# Side-chain swaps in a minibinder against a BsuBI/PstI family endonuclease

The target was a BsuBI/PstI family type II restriction endonuclease from Anaerobiospirillum, possibly just one domain: MANCQDLKIADELIKAVLDSFIPEHATSSIPVFIAGDHSSVIHQDQIALSDIGLDAKHLLGKTDLVFKVDDPKEPWLCFVSCEHSCGHIDTKRKQELDKIAASTKLKCAYLSVFDSMESYSKVCDSIAWSTDVWIADQPTKIISFD

The starting binder had 72 residues: GLTLAEMKAALKPYEERILAGDTSAYPELEAEFYRIYDEVKDYKTREELLEFEWVFIVIFKAYLKERHRQNQ

Folding the sequences together gives this model.
């Protein structure tokens, strides 16, 4: 269960993805799902989610933010999980997200988000391969676990 | 004081050992990174510290990849 400090950090990380990651790495993105505290949904685009085969009920507890990148050549989805909320994407979480992603024909990427190198270093052993990491302190960089 | 180039050069031997398959270099890399970081943090800019952190992150990821390859 997240404590008050964890919830504050997680909220700041979701904002950092929207304000820094998306403009830097994923321009022309549309957030279709944003989780709030206590397993709430603070934003969902029900029409967009239905069109891509996703349901907000199945996203809760698995991911903190889903955005669609409106790339004219190849649109894609990013499932974002923030440390101190849903947490980084380990092998078990990736398997859960893969089941969810199986219902969409869009290409999917999975992004674990951290506030700092220190928080990343504590858990990077367990990050699933074939996912990506973004550290808000290193906003222009992406770590690809390929 | 140390220059950023000198800080990066200090980590290079550990990167070379890791890329050659010597994963025992990681604890020495981590110790050397934090030793240098603690020495320079009071006089380096935030941008320089972040650049040094990124060098460590890249080598650390190379370590994780090599360890994964060895365990398959």
């Amino acid at each position: 269960m997240a404590n008050c400090q964890d919830l504050k950090i997680a909220d700041e990380l979701i904002k950092a993805v929207l304000d820094s990651f998306i403009p830097e790495h994923a321009t022309s993105s549309i957030p279709v799902f944003i989780a709030g505290d206590h397993s709430s949904v603070i934003h969902q685009d029900q029409i967009a989610l239905s069109d891509i085969g996703l349901d907000a009920k199945h996203l809760l507890g698995k991911t903190d933010l889903v955005f669609k990148v409106d790339d004219p050549k190849e649109p894609w989805l990013c499932f974002v999980s923030c440390e101190h909320s849903c947490g980084h994407i380990d092998t078990k979480r990736k398997q859960e997200l893969d089941k969810i992603a199986a219902s969409t024909k869009l290409k999917c990427a999975y992004l674990s988000v951290f506030d700092s190198m220190e928080s990343y270093s504590k858990v990077c052993d367990s990050i699933a391969w074939s996912t990506d990491v973004w550290i808000a302190d290193q906003p222009t960089k992406i770590i690809s676990f390929d | 004081g140390l220059t950023l180039a000198e800080m990066k050069a200090a980590l290079k031997p550990y990167e070379e050992r890791i890329l050659a398959g010597d994963t025992s270099a990681y604890p020495e890399l981590e110790a050397e990174f934090y030793r240098i970081y603690d020495e320079v943090k009071d006089y380096k800019t935030r941008e320089e510290l972040l650049e040094f952190e990124w060098v460590f992150i890249v080598i650390f990821k190379a370590y994780l990849k090599e360890r994964h390859r060895q365990n398959q």

The target site combined a helical stretch (M117, E118, Y120, S121, C124, D125), strand residues (I135, I143, S144, F145) and loop residues (W129, D137, Q138, K141, I142, D146). The binder met it with helix 3, which held every swapped position except F33 on helix 2. Below, residue numbers above 100 always belong to the target and the rest to the binder.

All structures and binding outcomes here were predicted, not measured. Each mutant was compared with the reference, meaning the best design so far, initially the starting binder.

## 1. F56→R and R67→I

F56 rested against M117, and R67 formed a salt bridge with D125. Following these swaps, predicted binding was greatly reduced. The mutant could not be placed reliably on the target. Putting a charge beside methionine or deleting the salt bridge might have hurt, but the two effects could not be separated.

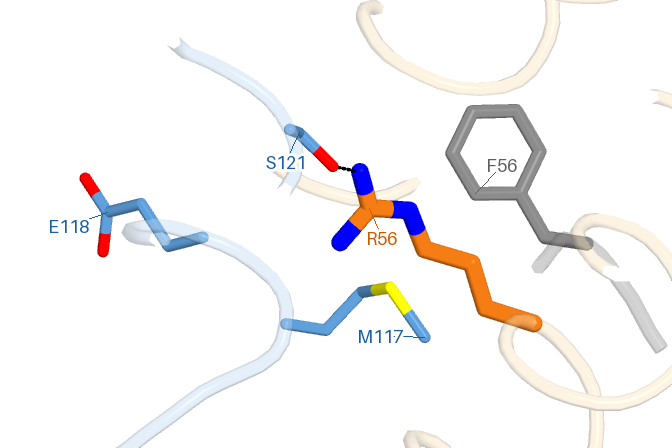
F56→R near M117, E118 and S121, with the old side chain gray, the new one orange and target residues blue. Each close-up shows one of several predicted models, with close polar atoms joined by dashes; some don't hold up in repeat predictions, and the text doesn't count them.

## 2. K65→H

K65 lay against W129. For the binder carrying histidine there, modelled association was strongly disfavored relative to the reference. H65 still touched W129, so the contacts did not explain the drop.

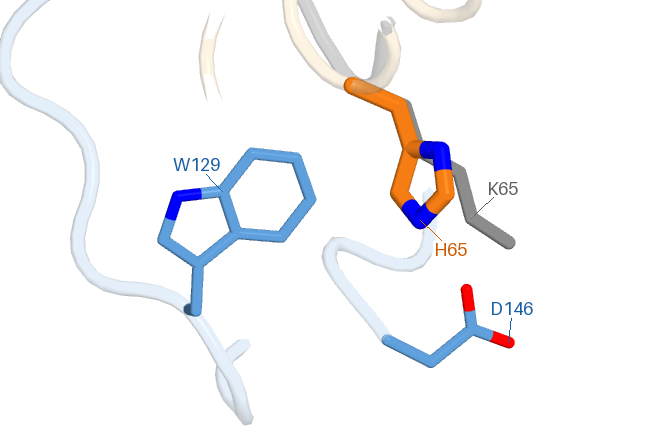
K65→H beside target W129 and D146.

## 3. W54→L

W54 spanned Q138, K141 and I143. Leucine rendered the binder far less potent in the prediction, and no dependable bound arrangement emerged. It kept the hydrophobic character but was probably too small to cover what the broad indole ring had covered.

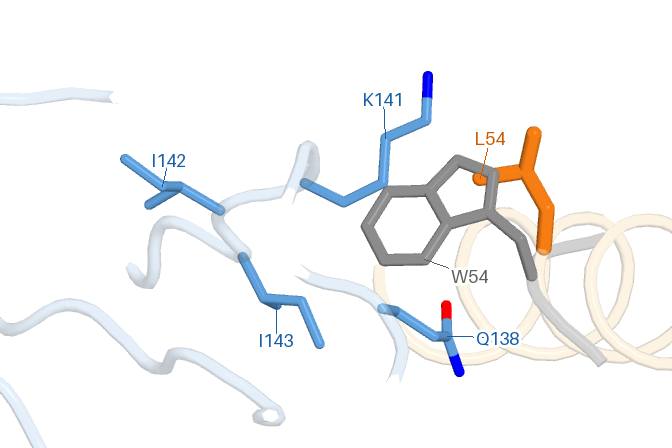
W54→L with target Q138, K141, I142 and I143.

## 4. K61→H

K61 touched W129 and I143, hydrogen-bonded to the S144 backbone and paired with D146. The computed interface with histidine was better than that of the reference, and this mutant became the new reference.

H61 kept I143 and the backbone bond, trading W129 and D146 for F145. Elsewhere, H68 gained a hydrogen bond to W129, while packing was lost between L50 and Q138 and between F60 and S121. A ring able to both pack and hydrogen-bond may have suited this strand.

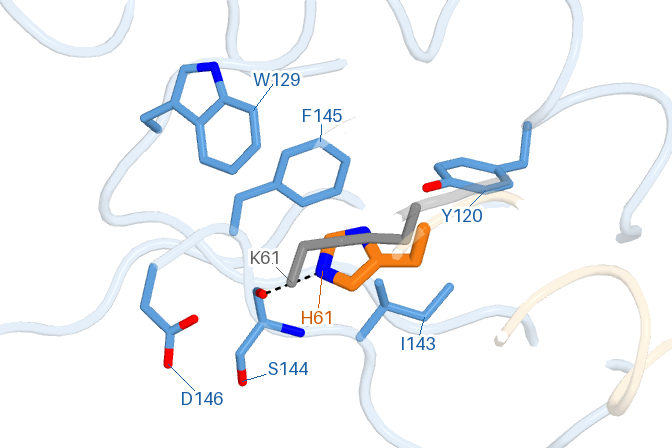
K61→H among target W129, I143, S144, F145 and D146.

## 5. I57→L

I57 contacted M117 and I143. With leucine introduced, binding was expected to stay about the same, so I57 was kept. L57 held M117 and reached Y120 in place of I143, apparently an even exchange of hydrophobic contacts.

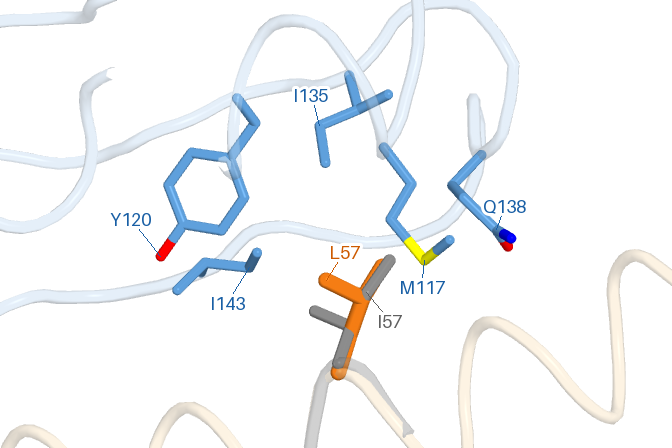
I57→L near target M117, Y120 and I143.

## 6. R46→K and H68→R

R46 paired with D137, while H68 lay against W129 and hydrogen-bonded to it. For predicted binding, these swaps were very harmful. K46 found no stable partner, and R68 touched W129 without the hydrogen bond. Each end of the interface had lost a polar interaction, and either loss could have mattered.

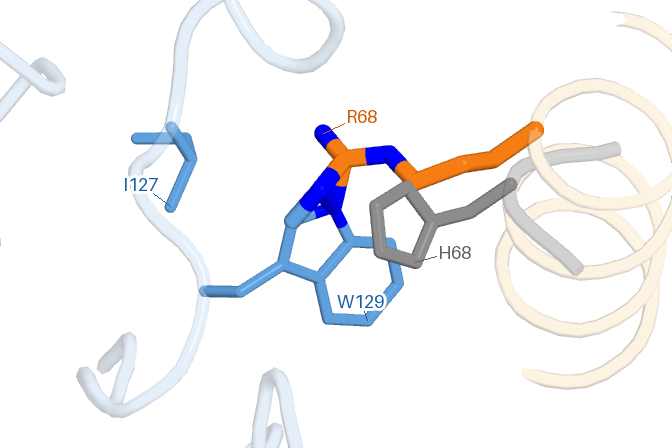
H68→R beside target I127 and W129.

## 7. W54→Q

W54 still covered Q138, K141 and I143 in the reference. Following the swap to glutamine, computed binding fell sharply, with no trustworthy placement of the binder. Since a polar and a hydrophobic replacement had both failed, tryptophan's size and flat shape were probably what counted.

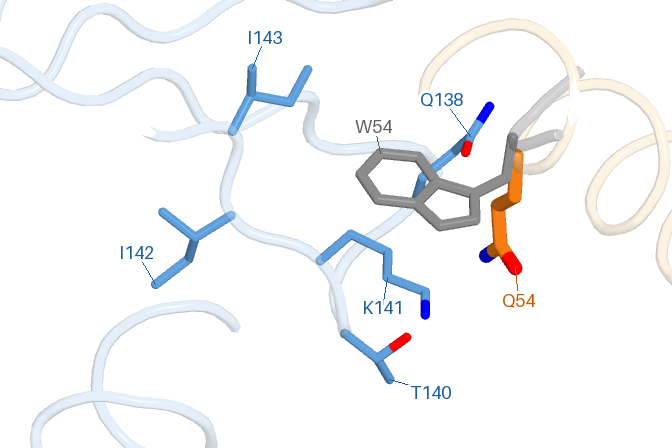
W54→Q with target Q138, K141 and I143.

## 8. F60→Q and H61→R

F60 touched C124, while H61 contacted I143 and F145 and bonded to the S144 backbone. For the double mutant, predicted association was favored over the reference, and both swaps were carried forward.

Q60 kept C124 and added a hydrogen bond to S121. R61 gave up F145, kept I143 and S144, and restored the D146 salt bridge. L64 also gained contact with W129. Better polar pairing plausibly helped, though neither swap could be credited alone.

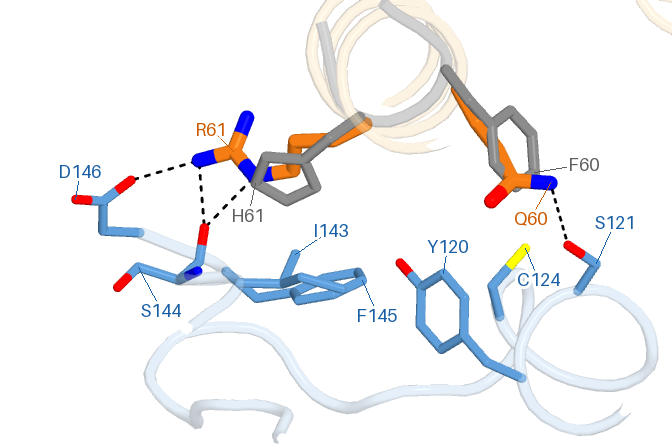
F60→Q and H61→R with target S121, C124, I143, S144 and D146.

## 9. F33→Y and R67→K

F33 leaned on M117, and R67 paired with D125. These swaps left the binder neither more nor less potent in the model and were not kept. Both contacts survived, and E53 gained a hydrogen bond to Q138. Preserving the ring and the positive charge seemed sufficient.

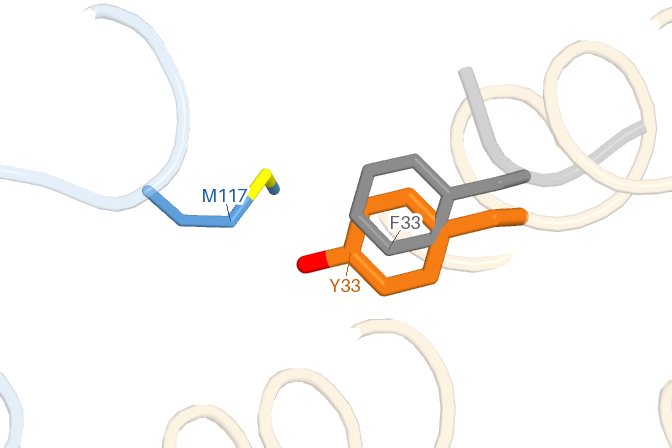
F33→Y beside target M117.

## 10. F56→K and R61→K

F56 touched M117, while R61 engaged I143, the S144 backbone and D146. The predicted interface with two lysines was about equal to that of the reference, which stayed in place. All those contacts persisted. Lysine's long hydrocarbon stem probably stood in for the phenyl ring against M117.

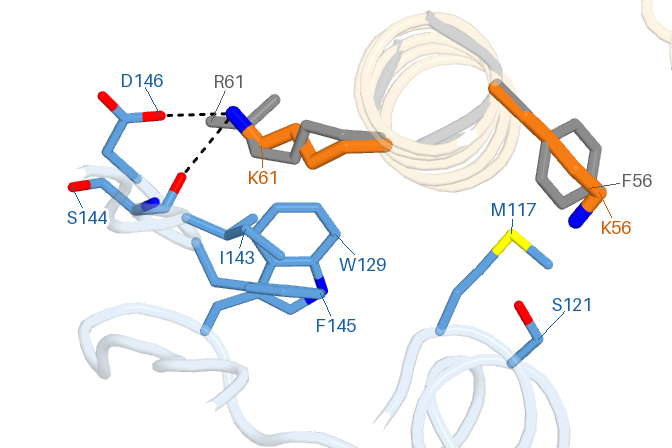
F56→K and R61→K with target M117, I143, S144 and D146.

## 11. E53→L

E53 lay against M117. With leucine introduced, binding was expected to weaken greatly.

L53 touched M117 and E118, L50 and W54 picked up M117, and I57 reached Y120. However, F33 lost M117, the R46–D137 salt bridge broke, and the backbone hydrogen bond between L50 and Q138 disappeared. The added hydrophobic surface may have drawn the helix into a poorer position.

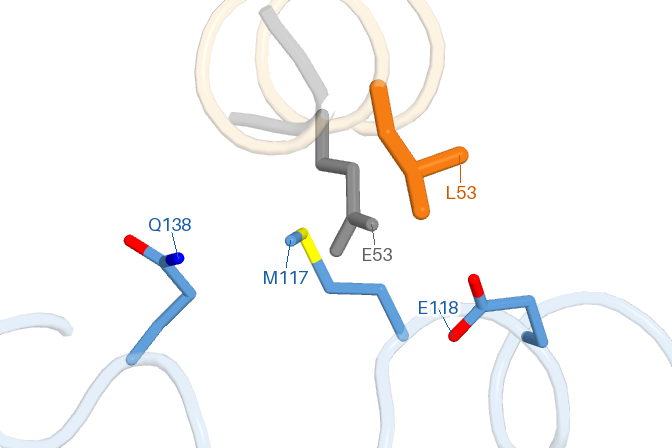
E53→L near target M117, E118 and Q138.

## 12. F56→S

F56 was one of several binder residues around M117. For modelled binding, serine there was very harmful. S56 made no lasting target contact, and the gains and losses elsewhere matched those of E53→L. Given that lysine had been tolerated, serine was probably too short to brace the helix against M117.

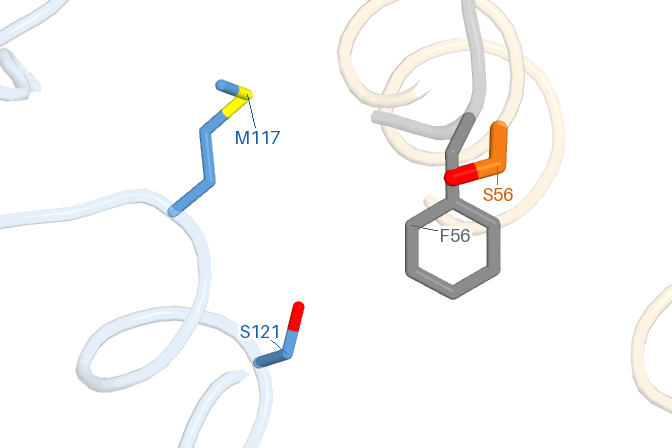
F56→S beside target M117 and S121.

## 13. Q60→I and L64→Y

Q60 bonded to S121 and touched C124, while L64 nestled among C124, W129 and F145. Following these swaps, predicted binding was much reduced.

I60 contacted Y120, S121 and C124 without the hydrogen bond. Y64 kept C124 but exchanged W129 and F145 for D125. I57 gained contacts with I135 and Y120, including a backbone hydrogen bond to the latter. Tyrosine may have been too bulky for leucine's niche, although I60 could have contributed.

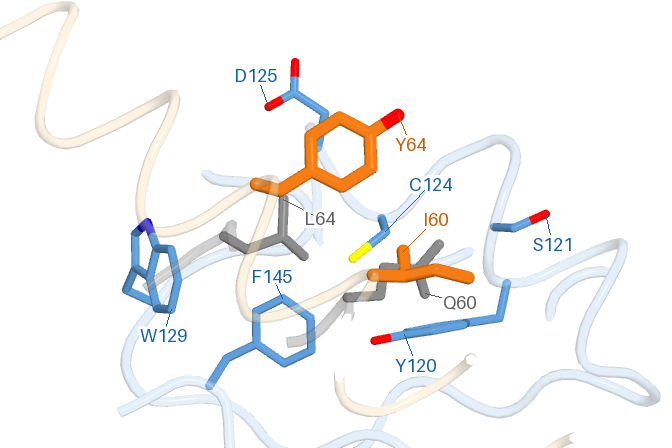
Q60→I and L64→Y with target S121, C124, D125, W129 and F145.

## 14. L50→Y

L50 rested on D137 and made a backbone hydrogen bond to Q138. For the tyrosine mutant, computed association was disfavored, though less severely than for the previous one. Y50 kept both interactions and also packed against Q138, but W54 lost Q138 and R46 lost D137. The larger ring likely crowded its neighbors.

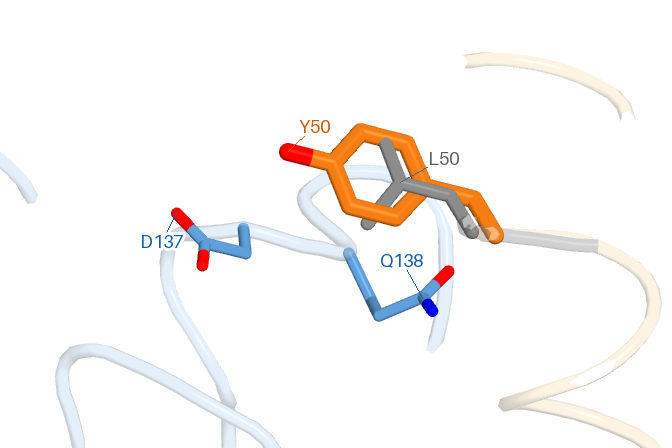
L50→Y beside target D137 and Q138.

## 15. L50→E and Q60→L

L50 engaged D137 and Q138, and Q60 engaged S121 and C124. Together the swaps rendered the binder far less potent in the prediction.

E50 kept only its backbone bond, while L60 touched Y120, S121 and C124 with no hydrogen bond. E53 and I57 gained contacts with Q138, but R61 lost I143 and L64 lost W129. Repulsion between E50 and D137 was a plausible cause, though it was not isolated.

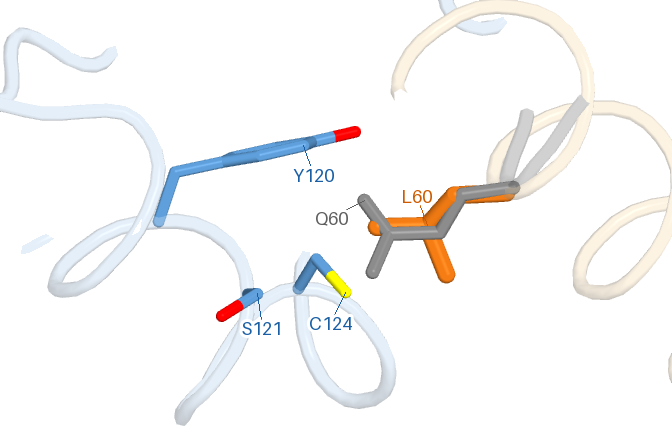
Q60→L near target Y120, S121 and C124.

## 16. R61→M

R61 touched I143, bonded to the S144 backbone and paired with D146. The modelled interface with methionine was roughly equal to that of the reference, so R61 stayed. M61 contacted only F145, and L64 lost W129. Hydrophobic contact with F145 may have offset the missing polar bonds, consistent with H61 having done well without a salt bridge.

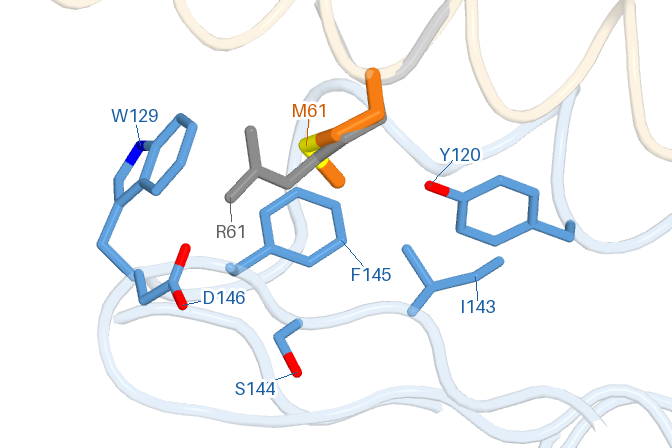
R61→M among target I143, S144, F145 and D146.

## 17. F33→L

F33 reached M117 from helix 2. With leucine introduced, binding was expected to remain about the same, and the reference was unchanged. L33 still touched M117, suggesting that this contact did not require an aromatic ring.

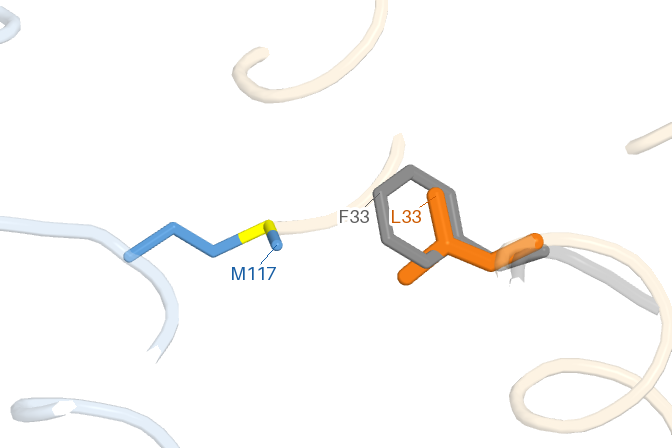
F33→L beside target M117.

## 18. Q60→M

Q60 hydrogen-bonded to S121 and lay against C124. For predicted binding, methionine was inconsequential, and Q60 was retained. M60 contacted Y120, S121 and C124, so extra packing apparently could replace the hydrogen bond. I60 and L60 had touched the same residues, which pointed to their branched shapes or their partner swaps as the trouble in those mutants.

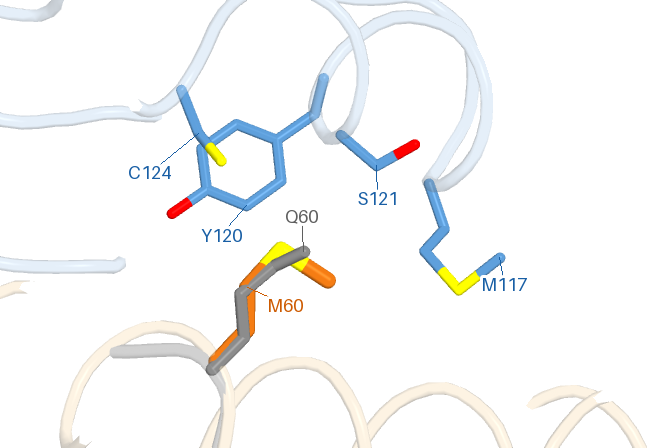
Q60→M with target M117, Y120, S121 and C124.

## The best design and what this target wants

The best design was mutant 8, which differed from the start by F60→Q and K61→R (by way of H61). Its interface was modelled with confidence, and it was predicted to bind far better than the starting binder.

Final sequence: GLTLAEMKAALKPYEERILAGDTSAYPELEAEFYRIYDEVKDYKTREELLEFEWVFIVIQRAYLKERHRQNQ

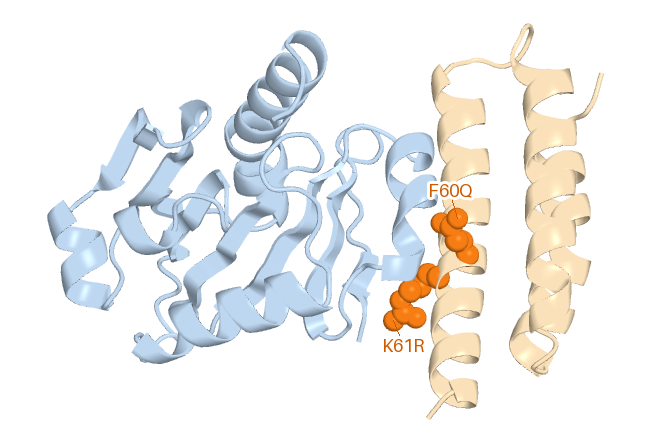
The final complex, with the target pale blue, the binder pale orange and side chains that differ from the start as orange spheres.

The predictions favored tryptophan at binder position 54, spread across target Q138, K141 and I143. Around M117, they favored keeping E53, with an aromatic residue or leucine at 33, isoleucine or leucine at 57, and a side chain at 56 long enough to reach. Leucine suited position 50 beside D137, and probably position 64 among C124, W129 and F145.

Positions 60 and 61 allowed some choice among long, flexible side chains: glutamine or methionine at 60, and arginine, methionine or (alongside K56) lysine at 61. With F60 present, histidine outranked lysine at 61. Toward the ends of the helix, the best designs kept R46 for D137, a positive charge at 67 for D125, and H68 against W129, although those positions were only changed in double mutants.

The predictions disfavored shrinking W54, serine at 56, leucine at 53, tyrosine at 50 and, for unclear reasons, histidine in place of K65. On the weaker evidence of paired swaps, they also argued against an acid at 50 and a bulky ring at 64.